A nanobody against TsaE

The starting design is a nanobody (VHH) with no well-defined position on its target, the tRNA threonylcarbamoyladenosine biosynthesis protein TsaE from an Actinomycetales bacterium. All structures and changes in binding described here are computed by a model, and none is measured.

Target sequence: MQIKSPEAMQALGKRIGAELKVGDVVALVGPLGAGKTELTKGIAAAFGIEEVTSPTFVIARSYRSNPPLIHMDAYRLLAGANPLFELEDLDLDAEKAITVIEWGGELVEKISNQYLEIQINRDSDIREVSIVGHGSRWQGFSI

Starting binder: EVQLVESGGGVVQPGGSLRLSCVASRIDFSTVIMAWYRQTPGNQRDWLATITSNGNTLYADSVKGRFTVSRDNAKNTVYLQMNSLRPEDTALYYCRDQLYWYWGQGTLVTVSS

Structure prediction before any mutation:
């Protein structure tokens, strides 16, 4: 699907957020500047969270919504000294939260074998977004 | 803008080995995560291996134990050592920078008797 503005990206995120349940994992996959954080803002808005920033200065950020929202930057984790140890050390309680992972392609399967993958291409001001379900939780999912 | 150039592809018999290279320019290579992908006709590009700026590596299950990714930051080069090659490894092989998602042109690997 084509997304033509930051506002449309946030609207897509809100529609996706409305379908999420506790324990769900969403991997946002795209290059720098693709709109991953704008999509996350939309997802968070579905849970009443109005201020979301990139977790660039921290690896993961938790929000006190119901259910809790975890927003994670896997690129920064991967760029660290020991990324798999750091992932384990975060002690993410993913079963009790909704987890959104920016840059999640390589690491998401360490967190869950059932996840929604959202691919964002950056060719121009228009973004091409693909949504791929992984595992039985997401079988037949579309929006 | 970033330029990536793959090389080292060719024809090899099953069980053989090849070493692919990818030379990067116009990027701060020592700080960037690099990855290898492959593509067969009519299919999307499949992730194979990632090497971080610190030299940590991650592999797809399909190639773990057979392929090794490495990097030489002094030469702005990432390598893919491919051992125990099988006919299903026949593909066009690409490197990609994982920050901006620039692709190379690809290098063809053919595994056949």
């Amino acid at each position: 699907m084509q997304i033509k503005s930051p506002e449309a990206m946030q609207a897509l995120g809100k529609r996706i957020g409305a379908e999420l349940k506790v324990g769900d994992v969403v991997a946002l996959v795209g290059p720098l500047g693709a709109g991953k954080t704008e999509l996350t803002k939309g997802i968070a808005a579905a849970f009443g969270i109005e201020e979301v920033t990139s977790p660039t200065f921290v690896i993961a950020r938790s929000y006190r919504s119901n259910p809790p929202l975890i927003h994670m930057d896997a690129y920064r984790l991967l760029a660290g000294a020991n990324p798999l140890f750091e992932l384990e050390d975060l002690d993410l309680d993913a079963e009790k939260a909704i987890t959104v992972i920016e840059w999640g392609g390589e690491l998401v399967e360490k967190i869950s074998n059932q996840y929604l993958e959202i691919q964002i291409n950056r060719d121009s001001d228009i973004r091409e977004v693909s949504i791929v379900g992984h595992g039985s939780r997401w079988q037949g999912f579309s929006i | 803008e970033v330029q990536l150039v793959e090389s080292g592809g060719g024809v090899v018999q099953p069980g053989g080995s090849l070493r692919l290279s990818c030379v990067a320019s116009r990027i701060d290579f020592s700080t960037v995560i690099m990855a290898w992908y492959r593509q067969t006709p009519g299919n999307q590009r499949d992730w194979l291996a990632t090497i971080t700026s610190n030299g940590n590596t991650l592999y797809a299950d399909s190639v773990k134990g057979r392929f090794t990714v490495s990097r030489d930051n002094a030469k702005n080069t990432v390598y893919l050592q491919m051992n125990s090659l099988r006919p299903e490894d026949t593909a066009l092989y690409y490197c990609r920078d994982q920050l901006y998602w620039y692709w190379g042109q690809g290098t063809l690997v053919t595994v056949s008797s």

Residues are numbered sequentially along each chain, with no antibody numbering scheme. Swaps are always in the binder, and each mutant is compared with the parent sequence, the best design up to that point.

Mutant 1. N54->L + Q98->P replaces polar residues in CDR2 and CDR3, neither of which has known contacts. The binder bearing these swaps is predicted to engage the target less tightly than the parent sequence does. Its placement stays uncertain, so no contact explains the loss.

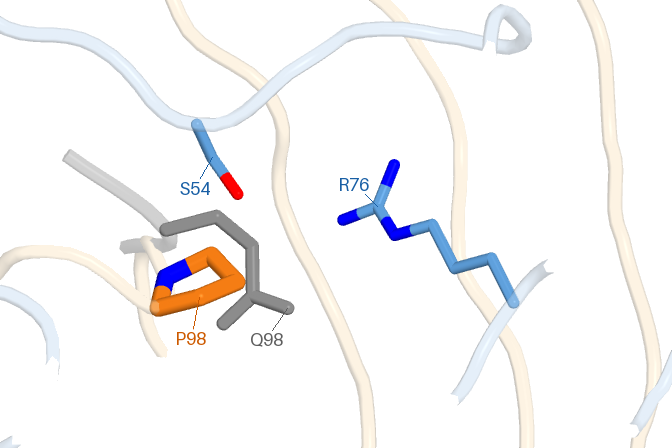
Q98->P near target S54 and R76, with the old binder laid onto the new pose, the old side chain in gray, the new one in orange and target residues in blue. The close-ups each come from a single predicted structure, whose polar contacts are dashed; the text counts only contacts that most of the models share.

Mutant 2. L99->F puts an aromatic ring in place of a CDR3 leucine with no established partner. On this prediction, the swap would make binding weaker. The larger side chain brings no settled pose, and the leucine stays.

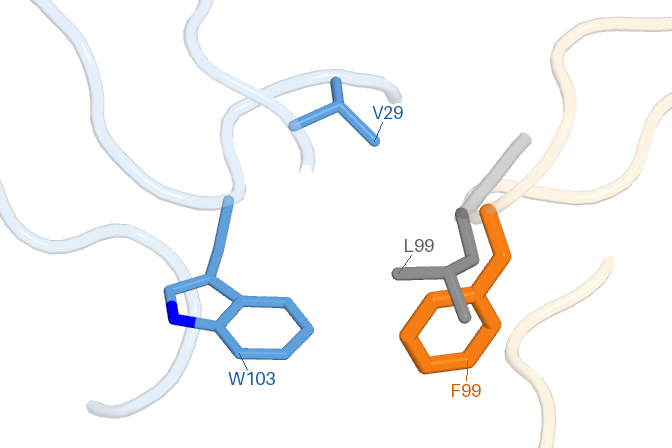
L99->F near target V29 and W103, with the old binder laid onto the new pose.

Mutant 3. T50->E + N56->P adds a negative charge and a backbone constraint to CDR2, where neither original residue has defined contacts. If these swaps are made, the binder is expected to bind worse. The complex remains unresolved, and the loss cannot be assigned to either swap.

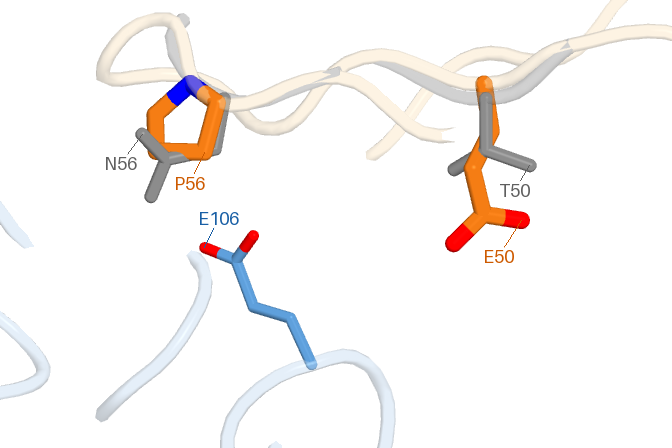
T50->E + N56->P near target E106, with the old binder laid onto the new pose.

Mutant 4. I33->T + N54->D makes a CDR1 position more polar and a CDR2 position acidic, both without known partners. The pair seems to hurt predicted binding. No dependable interface emerges to show why.

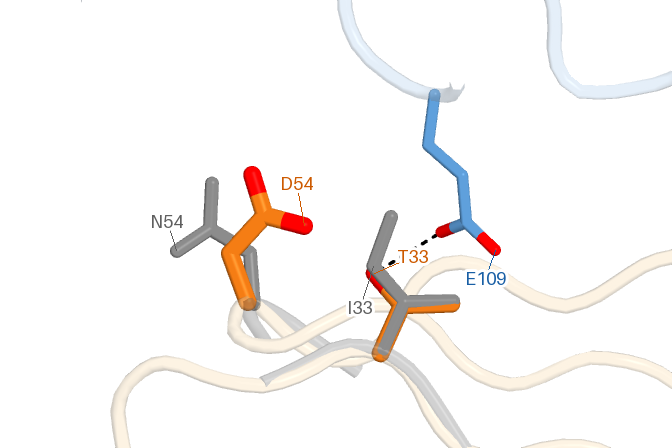
I33->T + N54->D near target E109, with the old binder laid onto the new pose.

Mutant 5. N54->S + Y100->R shortens a CDR2 side chain and trades a CDR3 ring for a positive charge, again at positions with no assigned contacts. For this mutant, predicted affinity falls relative to the parent sequence. The model still cannot place the binder reliably.

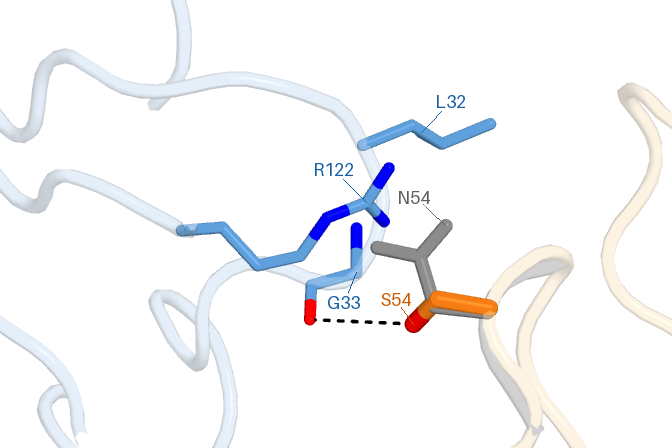
N54->S near target L32, G33 and R122, with the old binder laid onto the new pose.

Mutant 6. S53->E replaces a small CDR2 serine, whose surroundings on the target are unknown, with a longer acidic residue. In the model, the change seems to hurt. The glutamate finds no partner that can be trusted.

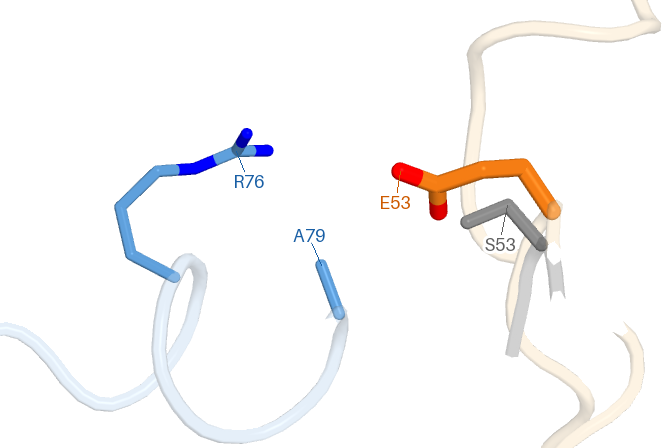
S53->E near target R76 and A79.

Mutant 7. T52->R puts a long, basic side chain in place of a CDR2 threonine with no defined contacts. The binder bearing it is predicted to hold the target less tightly than the parent sequence does. With the pose still uncertain, the cause is open.

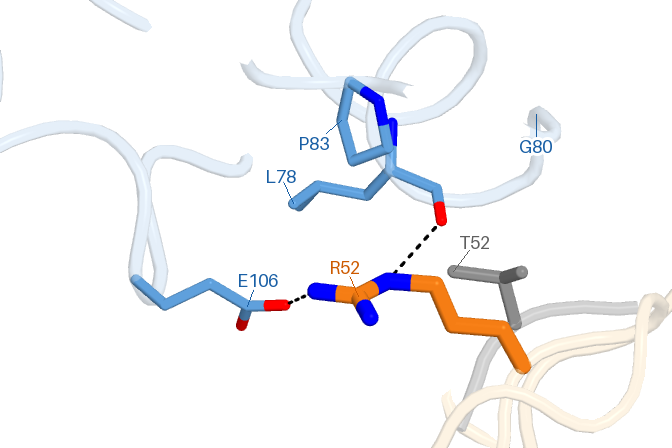
T52->R near target L78, G80, P83 and E106.

Mutant 8. Y100->R now appears alone, replacing the CDR3 tyrosine, which has no established contacts. On this prediction, binding would be weaker. No clear pose appears, but arginine here is unfavorable even without the serine that accompanies it in mutant 5. The starting design remains the parent sequence.

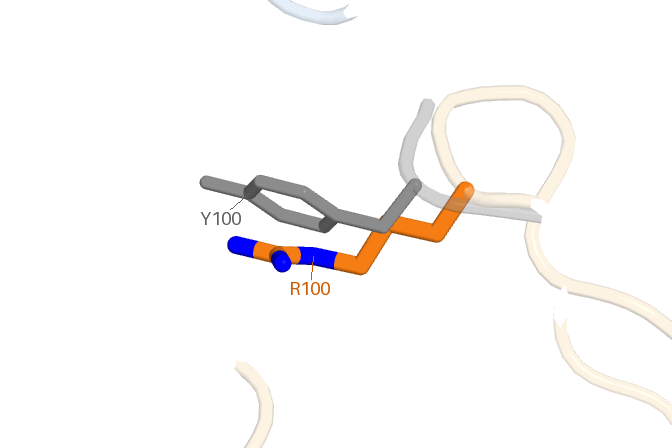
Y100->R, with the old binder laid onto the new pose and no target residue close enough to be drawn.

Mutant 9. N54->F + W101->F places phenylalanine in both CDR2 and CDR3, replacing residues with no known partners. With these swaps, the binder is expected to bind far better, and it becomes the parent sequence. A defined pose appears: binder F54 lies against target A79, G80 and A81, while binder F101 rests on target V29, G30, P31 and W103. Glycine and alanine leave the backbone accessible to a flat ring, and valine, proline and tryptophan offer a nonpolar surface. The rings plausibly anchor the two loops at separate patches, though their individual shares of the gain are unknown.

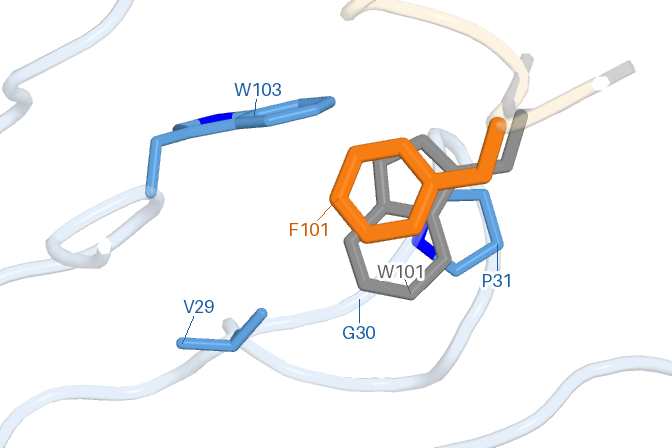
W101->F beside target V29, G30, P31 and W103.

Mutant 10. T50->V + F101->W alters a CDR2 threonine that touches and hydrogen-bonds to target E106, along with the CDR3 ring on target V29, G30, P31 and W103. The pair seems to hurt predicted binding badly, and the pose dissolves. Valine resembles threonine in shape but lacks the hydroxyl for that bond, and tryptophan may be too large for the patch that phenylalanine covers. Either could be responsible.

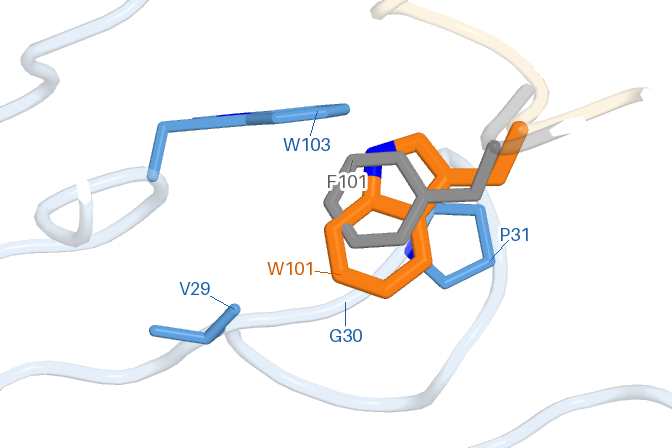
F101->W near target V29, G30, P31 and W103.

Mutant 11. T52->V + Q98->E changes the CDR2 threonine resting on target L78 and the CDR3 glutamine that hydrogen-bonds to target E106. Predicted affinity falls steeply, and the binder no longer has a reliable position. Glutamate would replace a hydrogen-bond donor with a negative charge beside another negative charge. That is a plausible cause, but the loss of the hydroxyl at binder position 52 may also matter.

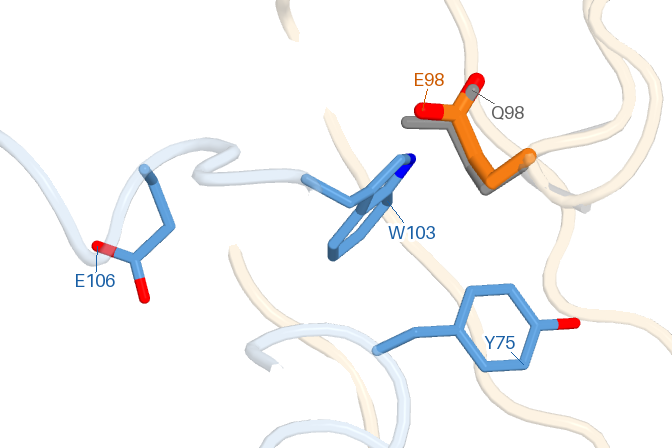
Q98->E near target Y75, W103 and E106.

Mutant 12. L58->Y replaces a CDR2 leucine that sits against target L78 and L84. The change seems to hurt the modelled binding greatly, leaving no defined pose. Leucine suits these aliphatic neighbors, whereas a longer, rigid ring with a polar tip may not fit among them.

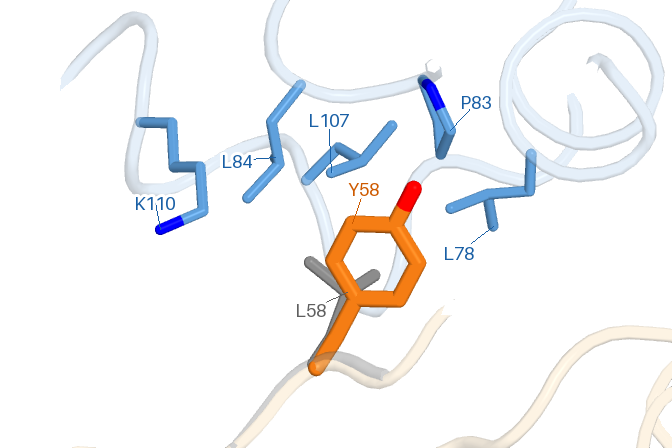
L58->Y near target L78, P83, L84, L107 and K110, with the mutant laid onto the earlier design's pose.

Mutant 13. I33->L + T52->N changes the CDR1 isoleucine lying on target Y75, L78 and A79, and the CDR2 threonine touching target L78. The binder bearing both is predicted to engage the target more tightly, and it becomes the parent sequence. Binder L33 keeps the same helical neighbors and adds a hydrogen bond from its backbone to target Y75. Binder N52 hydrogen-bonds to the backbone of target L78 and G80, while binder F54 loses its contact with target A79. The new polar bonds probably outweigh that loss, although neither swap can take the credit alone.

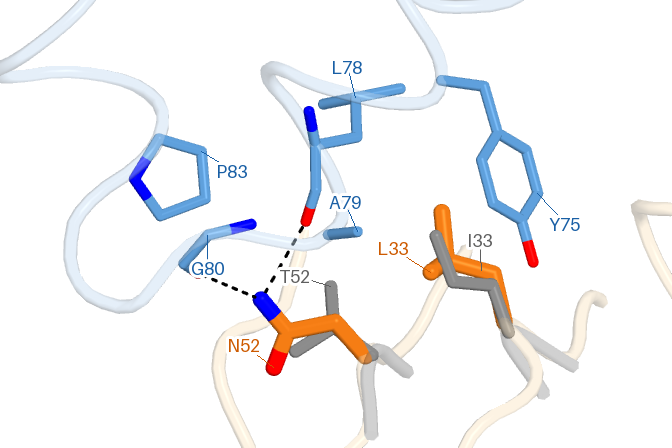
I33->L + T52->N beside target Y75, L78, A79, G80 and P83.

Mutant 14. N52->V replaces the CDR2 asparagine bonded to the backbone of target L78 and G80. On this prediction, binding would be much weaker, and the pose is lost. Valine's side chain cannot form hydrogen bonds. Since threonine also supports a pose here, a compact polar residue appears to suit this stretch of backbone.

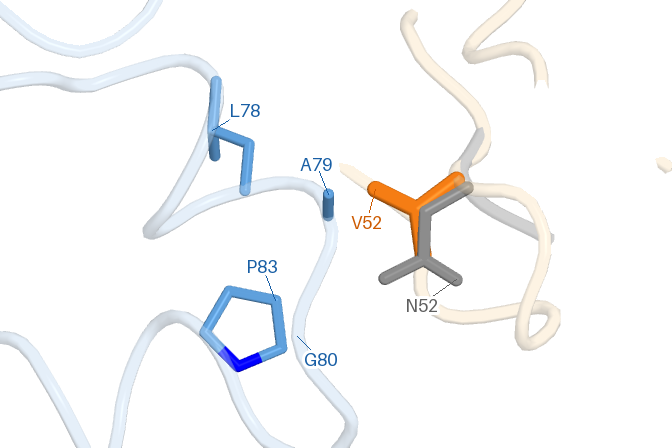
N52->V near target L78, A79, G80 and P83, with the mutant laid onto the earlier design's pose.

Mutant 15. N56->W enlarges a CDR2 residue that touches only target P83. If this swap is made, the binder is expected to bind better, and it is carried into the parent sequence. Binder W56 keeps the proline contact and reaches target L78 and L84 as well. The broad indole ring probably covers nonpolar surface that asparagine leaves exposed, and here the gain belongs to a single swap.

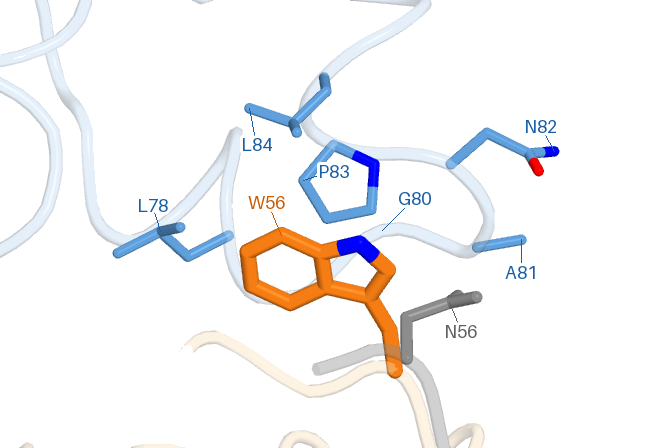
N56->W beside target L78, G80, A81, N82, P83 and L84.

Mutant 16. F54->I + Y100->S removes the CDR2 ring on target G80 and A81 and the CDR3 ring on target L32. Together they seem to hurt predicted binding severely, and no stable placement remains. Branched isoleucine may lie less well against the target's backbone, and serine offers little surface to a leucine. The two effects cannot be separated.

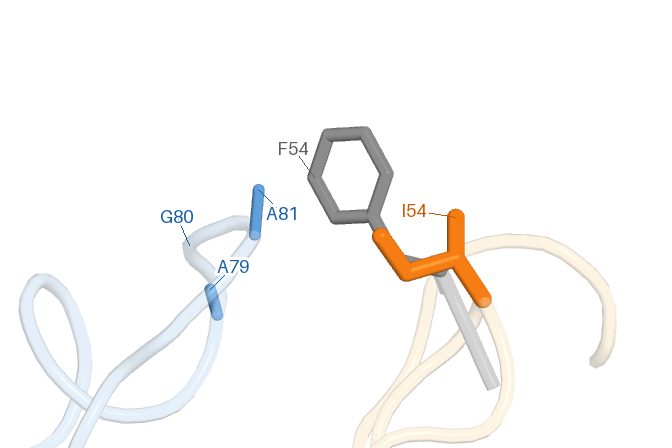
F54->I near target A79, G80 and A81.

Mutant 17. N52->Y + Y100->G replaces the CDR2 asparagine bonded to the backbone of target L78 and G80, and the CDR3 tyrosine against target L32. Predicted affinity falls sharply, and the pose again becomes uncertain. Tyrosine is probably too long to reproduce asparagine's bonds, while glycine removes a contact and may loosen CDR3. Either swap could account for the loss.

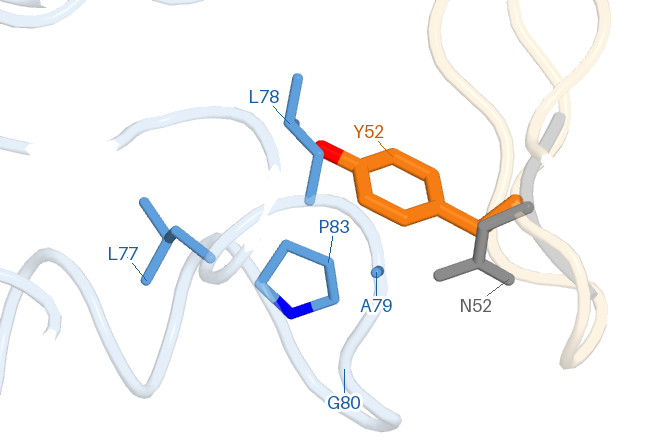
N52->Y near target L77, L78, A79, G80 and P83, with the mutant laid onto the earlier design's pose.

The best design overall is mutant 15, which carries I33->L + T52->N + N54->F + N56->W + W101->F. It is predicted to bind far better than the starting design, with moderate confidence in the modelled interface.

Final binder: EVQLVESGGGVVQPGGSLRLSCVASRIDFSTVLMAWYRQTPGNQRDWLATINSFGWTLYADSVKGRFTVSRDNAKNTVYLQMNSLRPEDTALYYCRDQLYFYWGQGTLVTVSS

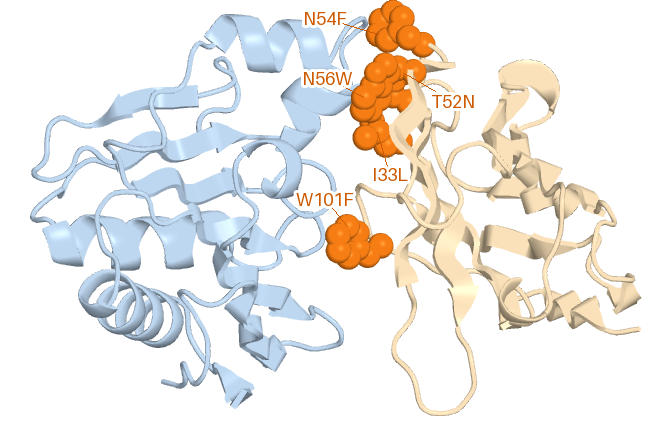
The whole final complex, with the target in pale blue, the binder in pale orange and the side chains that differ from the start as orange spheres.

The predictions favor a binder that covers two largely nonpolar patches. On the target's stretch from Y75 to L84, they favor leucine at binder position 33, a flat ring at 54 against target G80 and A81, and tryptophan at 56 across target L78, P83 and L84. A compact polar side chain belongs at binder position 52, where asparagine bonds to the target's backbone. At the other patch, binder F101 covers target V29, G30, P31 and W103, and binder Y100 rests on target L32. Binder L99 pairs its backbone with that of target L32 and also touches target Y75 and W103.

Target E106 appears to want neutral hydrogen-bond donors, supplied by binder T50 and Q98. In the final model, binder L58 and the framework residue W47 also lie against it.

Single swaps argue against tyrosine at binder position 58 and valine at 52. Those made before a pose emerges also disfavor arginine at 52 or 100, glutamate at 53 and phenylalanine at 99, without a structural explanation. On the weaker evidence of paired swaps, the predictions favor keeping the rings at binder positions 54 and 100, keeping phenylalanine over tryptophan at 101, and avoiding acidic or purely nonpolar replacements for the donors that face target E106.